Mutating a minibinder against a GNAT family acetyltransferase

The target is a GNAT family acetyltransferase with this sequence: MSVDPALPAVSGSAFDPDPVPDIAAPRIVAFEPGHANAAIALILHVQNVEAGVAIPLDAQPELLDIARHFTETGGGFWVALDAAGQVVGTIGLQLKAPGVAVMKKFFVAAAWRGAGKGCASRLFAVLLARARQQRVATLLLDTPAVATRSHAFYRRHGFVEIAAHELPVRHDFPDRDSLLFRLDLPRG

The starting binder has this sequence: MSREEYLEKTAEILVQIFRYNKKNGDKSSPEEFVKDFDELLKIYGLDSIDEEKVKELFYKKVSKN

Computed backbone of the complex, before any changes:
């Protein structure tokens, strides 16, 4: 049973109409407790409504204490905000071992996916900056095998697919119907 | 899935968040809680009729507990 489809938006080539002053690219900010309700709602909606996988909130302890599971590992959690301050995207970084991190909870609202939106790319850029700051050498993720738009995004950003026996750390990825990806980061 | 199932699942997400917050000491009324999600529901492609139906489902579900 597929239980955790991570469905980040395909990266936008920047299609943006000529300046419409009230169209704003999403602003990426570090997670704060006031974002929790909206971030959780977005994630559950993508999982339970869009993907049709019944994953209740109380089965996702990382969402019940985001700071503990992301920020306090040395990673971070970020949200994308629209012009009204509504959460339209999420991304999380979890440090697992010296030089090894996992990217999780990468979700973008449907209206903010695709070319010209920039939401997924902006979220990933902030996470990557944090990973480099924390001297991460290996960034890992899992994604549903059917999420072909996500696969294209990851490959375009230098991720390569790996087999489970190639994992450098023990990690409980969803196993069935998931692919594992790795990005090696140069030492800076 | 049917439109009705879609709205039911959306309301159930709000119920789960509301109940978790209440369990952890949040004193917001159901009405105060739902106002925080008005704009979010529009982002999910719901028109104003669908949004009101989600709110009605939410209120019905939380009043049973």
């Amino acid at each position: 049973m597929s239980v955790d489809p991570a469905l980040p938006a395909v990266s936008g080539s920047a299609f943006d109409p000529d300046p419409v002053p009230d169209i704003a690219a999403p602003r990426i900010v570090a997670f704060e407790p006031g974002h929790a309700n909206a971030a959780i709602a977005l994630i559950l909606h993508v999982q339970n409504v869009e993907a049709g996988v019944a994953i209740p909130l109380d089965a996702q302890p990382e969402l019940l204490d985001i700071a503990r599971h992301f920020t306090e590992t040395g990673g971070g959690f970020w949200v994308a905000l629209d012009a009204a301050g509504q959460v339209v995207g999420t991304i999380g970084l979890q440090l697992k071992a010296p030089g090894v991190a996992v990217m999780k909870k990468f979700f973008v609202a449907a209206a903010w996916r695709g070319a010209g939106k920039g939401c997924a790319s902006r979220l990933f850029a902030v996470l990557l900056a944090r990973a480099r700051q924390q001297r991460v050498a290996t960034l890992l993720l899992d994604t549903p095998a059917v999420a072909t738009r996500s696969h294209a995004f990851y490959r375009r950003h230098g991720f390569v697919e790996i087999a489970a026996h190639e994992l450098p750390v023990r990690h409980d990825f969803p196993d069935r119907d998931s692919l594992l990806f790795r990005l090696d980061l140069p030492r800076g | 899935m049917s439109r009705e199932e879609y709205l039911e699942k959306t309301a159930e997400i709000l119920v789960q968040i509301f109940r978790y917050n209440k369990k952890n000491g949040d004193k917001s009324s159901p009405e105060e809680f739902v106002k925080d999600f008005d704009e979010l529901l529009k982002i999910y492609g719901l028109d104003s009729i669908d949004e009101e139906k989600v709110k009605e489902l939410f209120y019905k579900k939380v009043s049973k507990n």

All the structures and outcomes here are model predictions, and none has been checked by experiment.

What happens when binder Gln16, on the first helix, changes to Thr? The glutamine rests against target Pro56 and hydrogen bonds to the backbone of target Leu57. The predicted effect is strongly negative, so the starting sequence remains the working design. Threonine touches Leu57, and binder Ile13 gains target Ala41, but both original interactions disappear, probably because the side chain is too short.

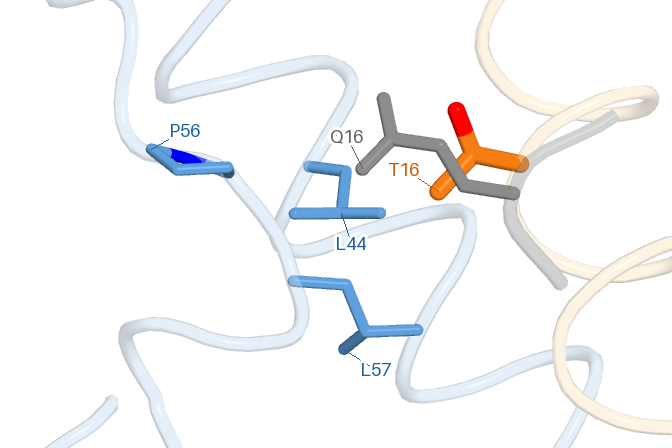
Binder Gln16 to Thr, with the old side chain in gray, the new one in orange, and target Leu44, Pro56 and Leu57 in blue. Each close-up shows one of several predicted models, with close polar atoms joined by dashes; the discussion ignores those that don't recur across predictions.

How does the binder respond to Ile13 to Phe together with Ile43 to Val? Ile13, on the first helix, lies against target Leu44 and His45, while Ile43, on the second, skims a patch that includes target Gln86, Val88 and Trp112. This variant is expected to be a much weaker binder and is dropped. Phenylalanine adds target Ala41 and Val49, whereas valine only grazes target Ala109. Crowding by the ring or withdrawal from the patch could be responsible.

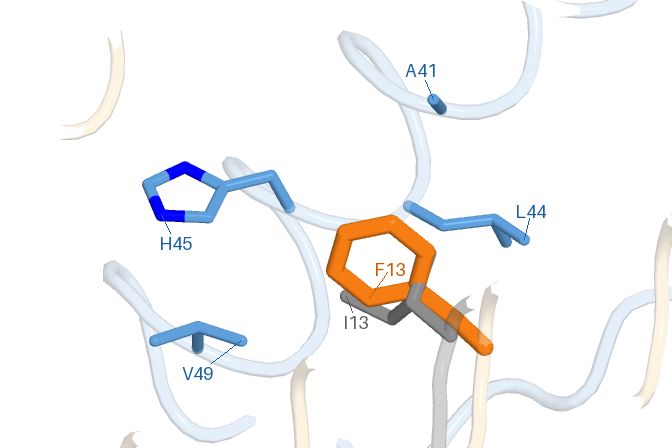
Binder Ile13 to Phe, beside target Ala41, Leu44, His45 and Val49.

What about Phe37 to Leu on the binder's second helix, where the ring meets target Asn37 and Ala41? The predicted effect is neutral, and phenylalanine stays. Leucine keeps target Asn37 and trades Ala41 for Ala38, suggesting that a smaller hydrophobic group can do a similar job.

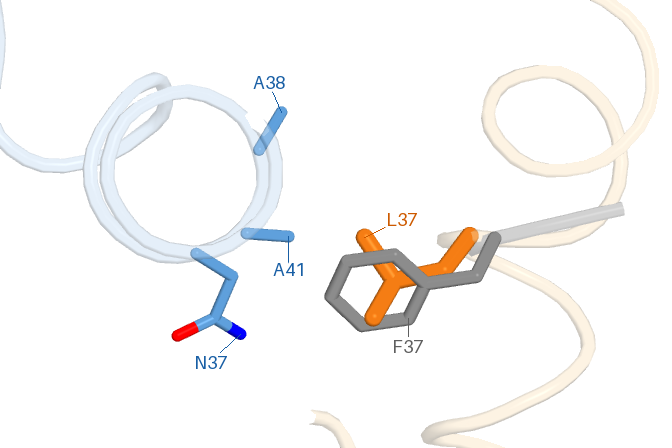
Binder Phe37 to Leu, with target Asn37, Ala38 and Ala41.

Does Lys9 to Leu change anything? This lysine on the binder's first helix leans on target Val49. Predicted binding is about the same, and the mutation is not kept. Leucine also meets Val49, presumably supplying the kind of surface that lysine's hydrocarbon stem already offers.

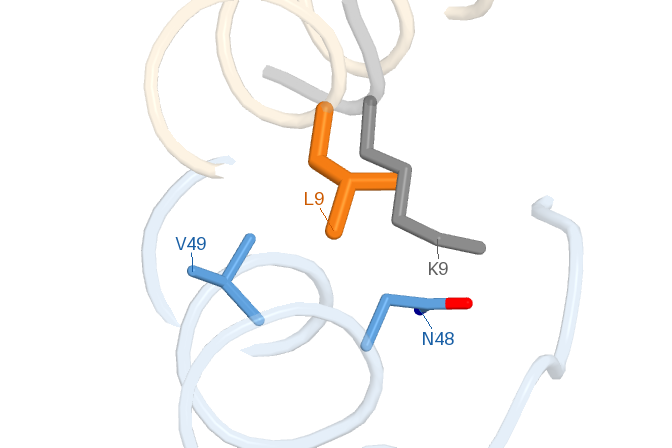
Binder Lys9 to Leu, near target Asn48 and Val49.

What does binder Gln16 to Asn do? It keeps the amide but shortens the side chain that reaches target Pro56 and the Leu57 backbone. The predicted effect is large and negative, so glutamine remains. Asparagine cannot be placed with confidence, which makes insufficient reach a plausible but uncertain explanation.

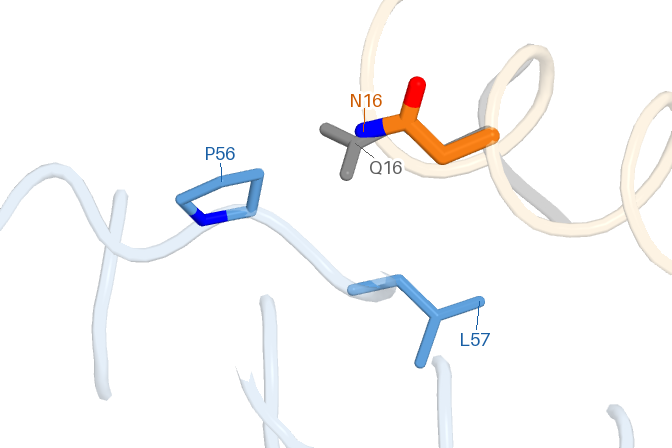
Binder Gln16 to Asn, with target Pro56 and Leu57.

What follows from changing two binder tyrosines, Tyr20 to Glu and Tyr44 to Leu? Tyr20, on the first helix, contacts target Leu57 and Leu64 and hydrogen bonds to the Leu64 backbone. Tyr44, on the second, contacts target Leu42 and His45 and hydrogen bonds to the Leu42 backbone. The variant is expected to be a stronger binder and becomes the working design.

Both hydrogen bonds are gone, yet Glu20 still lies against the two target leucines, binder Leu44 keeps target His45, and binder Ile43 now settles against target Val88. Removing bulky rings may let the helices seat better, though neither mutation can be credited alone.

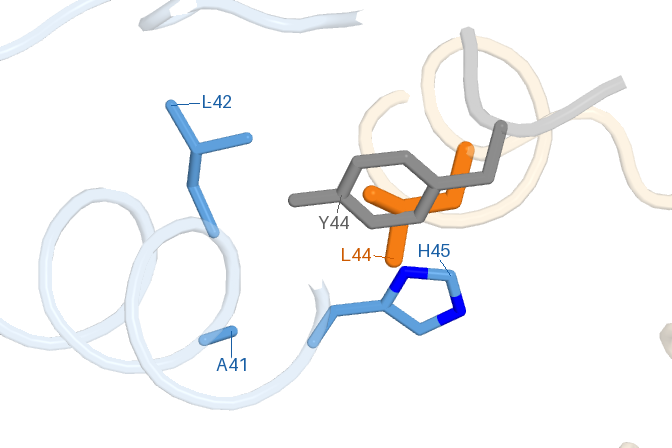
Binder Tyr44 to Leu, beside target Ala41, Leu42 and His45.

How does binder Lys9 to Phe fare? In the new working design, the lysine only brushes target Asn48 and Val49. A much weaker binder is predicted, and the variant is set aside. The ring makes the same faint contacts, while binder Gln16 loses its packing against target Leu57. Since leucine was tolerated here earlier, the bulkier ring may be shifting the helix.

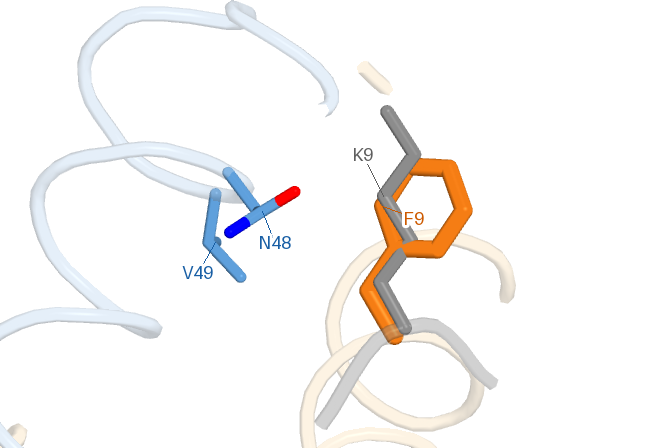
Binder Lys9 to Phe, near target Asn48 and Val49.

What comes of Leu40 to Thr, at a point where the binder's second helix presses on target Ala41? The predicted effect is positive, and the mutation joins the working design. Threonine makes only light contact with target Ala38, Ala41 and Gln86. The contacts do not explain the gain, although a smaller residue may fit more easily.

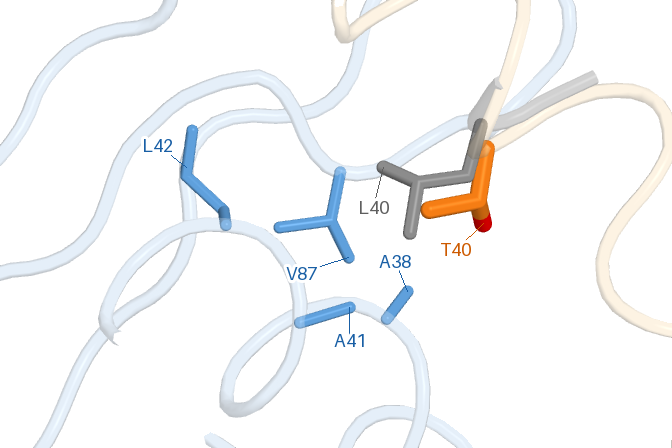
Binder Leu40 to Thr, among target Ala38, Ala41, Leu42 and Val87.

What about Leu46 to Tyr, at a binder loop position with no consistent target contact? Expected binding hardly changes, so leucine stays. Tyrosine touches and hydrogen bonds to target His45, and binder Thr10 bonds to it too. However, binder Met1, Tyr6 and Ile13 each lose a contact, so the gains and losses may cancel.

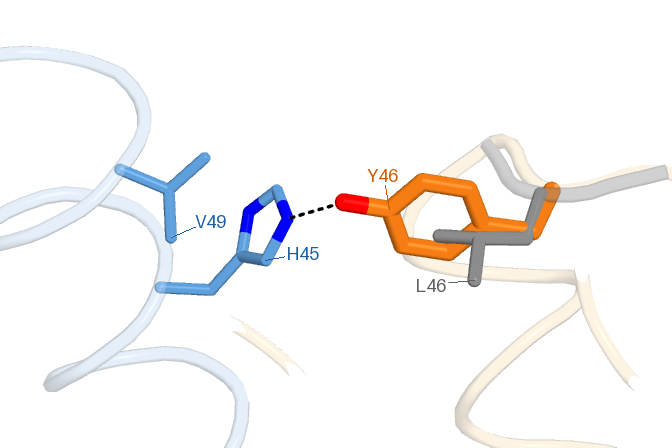
Binder Leu46 to Tyr, with target His45 and Val49.

Does Thr10 to Leu matter on the binder's first helix, where threonine grazes target His45 and Val49? The predicted effect is neutral, and the working design is unchanged. Leucine makes fuller contact with His45, but that may add little because other binder residues already cover this histidine.

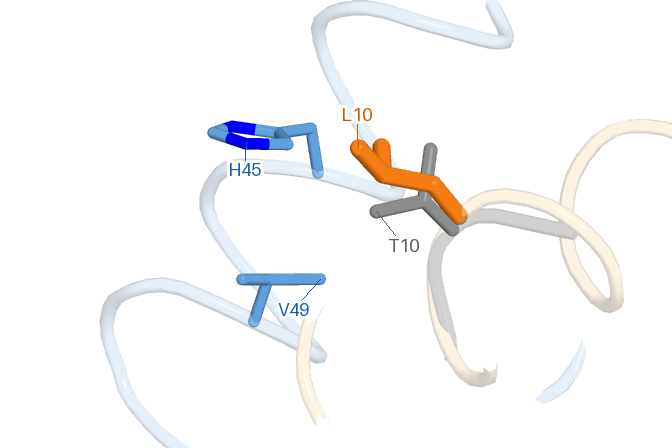
Binder Thr10 to Leu, beside target His45 and Val49.

What if binder Glu20 to Leu is paired with Glu39 to Asn? Glu20 lies on target Leu57 and Leu64, and Glu39, on the second helix, meets target Gln86. The variant is expected to bind about equally well and is not adopted. Both replacements keep those partners, while binder Ile17 gains target Asn37 and binder Gln16 loses target Pro56. Neither negative charge appears essential.

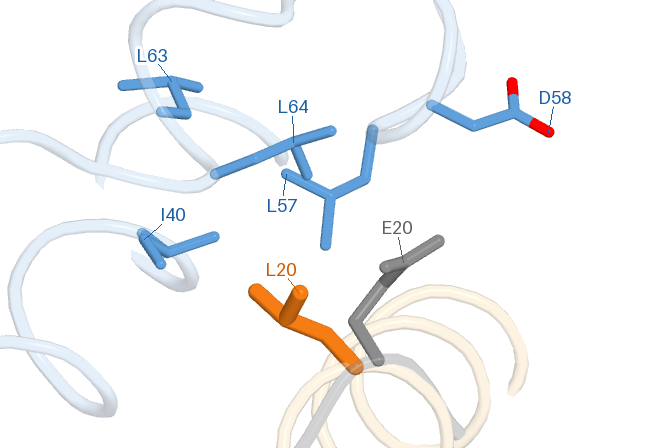
Binder Glu20 to Leu, with target Ile40, Leu57, Asp58, Leu63 and Leu64.

How do the neighboring binder mutations Ile43 to Phe and Leu44 to Glu play out? Ile43 now sits against target Gln86, Val88 and Trp112, and Leu44 against target Leu42 and His45. The predicted effect is strongly negative, and neither is kept. Phenylalanine finds no stable contact, and glutamate moves to target Ala109 and Ala110, hydrogen bonding to the backbone of Ala110 and Ala111. Binder Gln16 and Glu39 also lose packing. The new bonds seem a poor exchange for the hydrophobic fit.

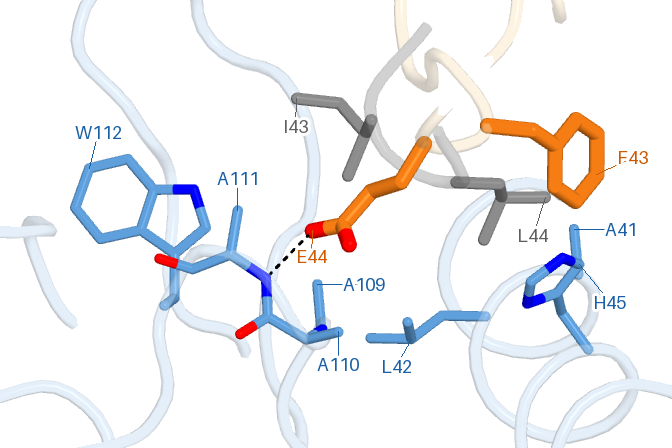
Binder Ile43 to Phe and Leu44 to Glu, with target residues including Leu42, His45, Ala110 and Trp112.

What happens with binder Phe33 to Ala and Ile43 to Ala? Phe33, on the second helix, just reaches target Asn37, while Ile43 occupies the patch around target Val88. This is expected to be a far weaker binder, so both original residues stay. Ala33 has no lasting target contact, Ala43 only skims the patch, and binder Ile13 and Phe37 each lose a partner. Lost packing at position 43 is a likely cause, though removing Phe33 could also unsettle the binder's fold.

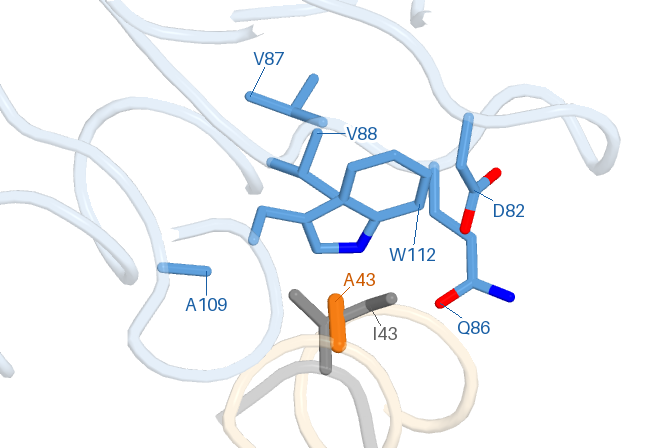
Binder Ile43 to Ala, facing target Asp82, Gln86, Val87, Val88, Ala109 and Trp112.

What does binder Glu39 to Asn do alone, at its contact with target Gln86? The predicted effect is neutral, and glutamate is retained. Asparagine holds the same contact, which apparently needs neither the charge nor the extra length.

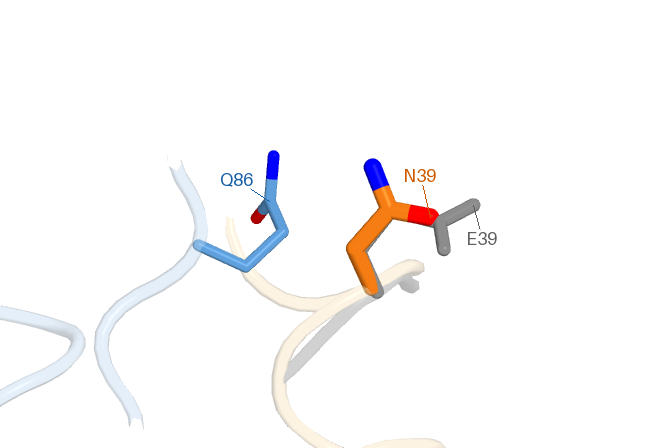
Binder Glu39 to Asn, next to target Gln86.

How does binder Ile13 to Asn work alongside Gln16 to Tyr? Ile13 touches target Ala41, Leu44 and His45, while Gln16 contacts target Pro56 and Leu57 and bonds to the latter's backbone. Predicted binding stays roughly level, and the pair is not carried forward. Asn13 touches target Leu44 and hydrogen bonds to its backbone and to target Asn48. Tyr16 lacks glutamine's hydrogen bond but spans target Leu44, Pro56 and Leu57. Its reach may preserve what shorter residues lose, or the two mutations may offset each other.

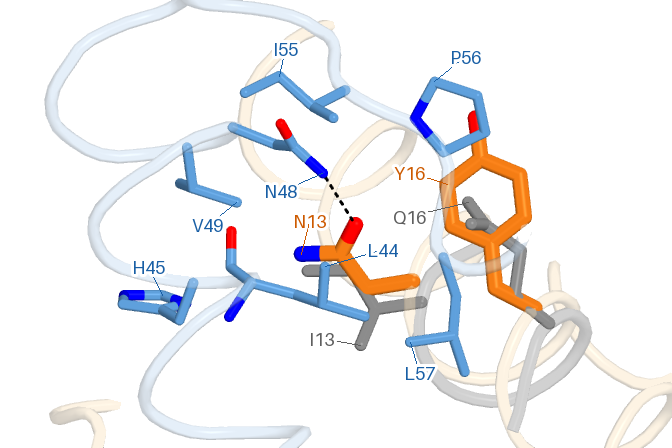
Binder Ile13 to Asn and Gln16 to Tyr, with target residues including Leu44, Asn48, Pro56 and Leu57.

What is the effect of binder Leu44 to Pro, where leucine lies against target Leu42 and His45? A much weaker binder is expected, and the variant is discarded. Proline keeps His45 but loses Leu42, and binder Glu39 and Ile43 both lose their packing on target Gln86. Proline has little reach and no backbone hydrogen to donate, so it may also distort the helix end.

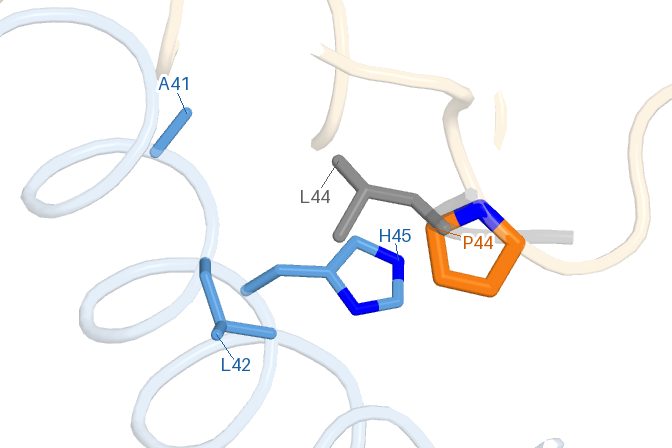
Binder Leu44 to Pro, beside target Ala41, Leu42 and His45.

And binder Leu44 to Thr, at the same contact with target Leu42 and His45? The predicted effect is again strongly negative, leaving leucine in place. Threonine holds only His45, and binder Ile43 loses target Trp112. Together, the variants suggest that this site prefers a hydrophobic side chain of leucine's size.

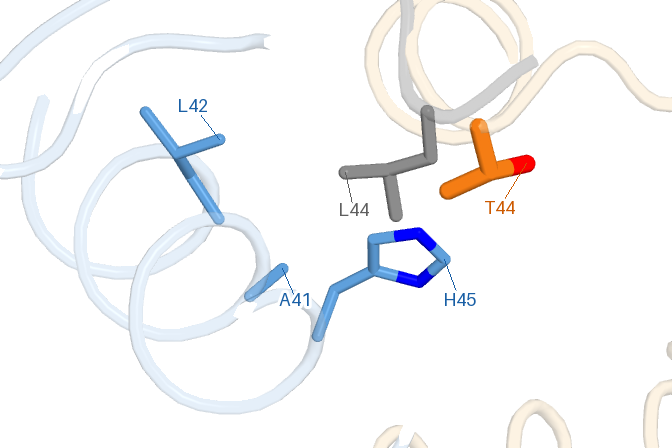
Binder Leu44 to Thr, with target Ala41, Leu42 and His45.

What results from binder Tyr6 to His with Glu39 to Lys? Tyr6, on the first helix, rests on target His45 and Val49, and Glu39 on target Gln86. Expected binding is essentially unchanged, and the working design stands. Histidine keeps only Val49, while lysine still meets Gln86, suggesting tolerance of both a smaller ring and a reversed charge.

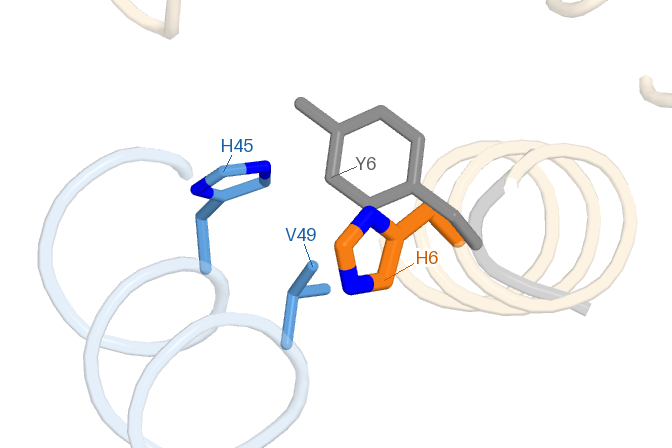
Binder Tyr6 to His, near target His45 and Val49.

The best design overall carries Tyr20 to Glu, Leu40 to Thr and Tyr44 to Leu. It is expected to be a much stronger binder than the starting design, and its interface is modelled with confidence. Its sequence is: MSREEYLEKTAEILVQIFRENKKNGDKSSPEEFVKDFDETLKILGLDSIDEEKVKELFYKKVSKN

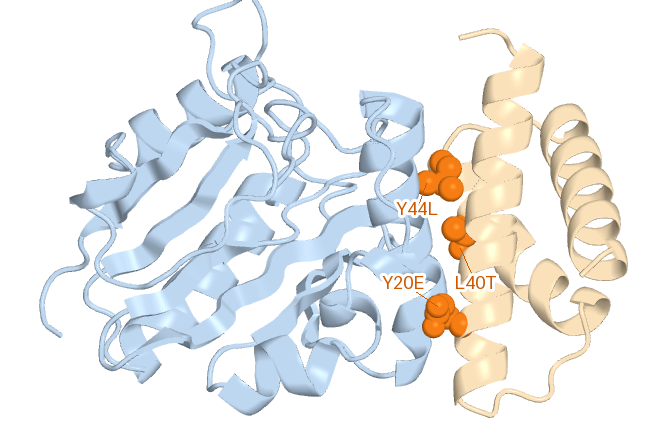
The final complex, with the target in pale blue, the binder in pale orange and the side chains that differ from the start as orange spheres.

Against this target, the predictions favor well-sized side chains over simply adding contacts or hydrogen bonds. On the binder's first helix, they favor a long residue at position 16 that reaches target Pro56 and Leu57, as glutamine does. Around it, binder Ile13 and Ile17 supply hydrophobic surface near target Ala41, Asn21 hydrogen bonds to target Asn37, and either Glu or Leu at position 20 covers target Leu57 and Leu64.

On the second helix, they favor a small threonine at position 40 and medium hydrophobic residues at 43 and 44, with Ile43 against target Val88 and Trp112 and Leu44 against target Leu42 and His45. The evidence for Ile43 comes only from paired mutations. Binder position 37 accepts Phe or Leu, and position 39 accepts varied polar residues. The changes to avoid are short side chains at 16, phenylalanine at 9, proline or threonine at 44 and, less certainly, glutamate at 44 or a different size at 43.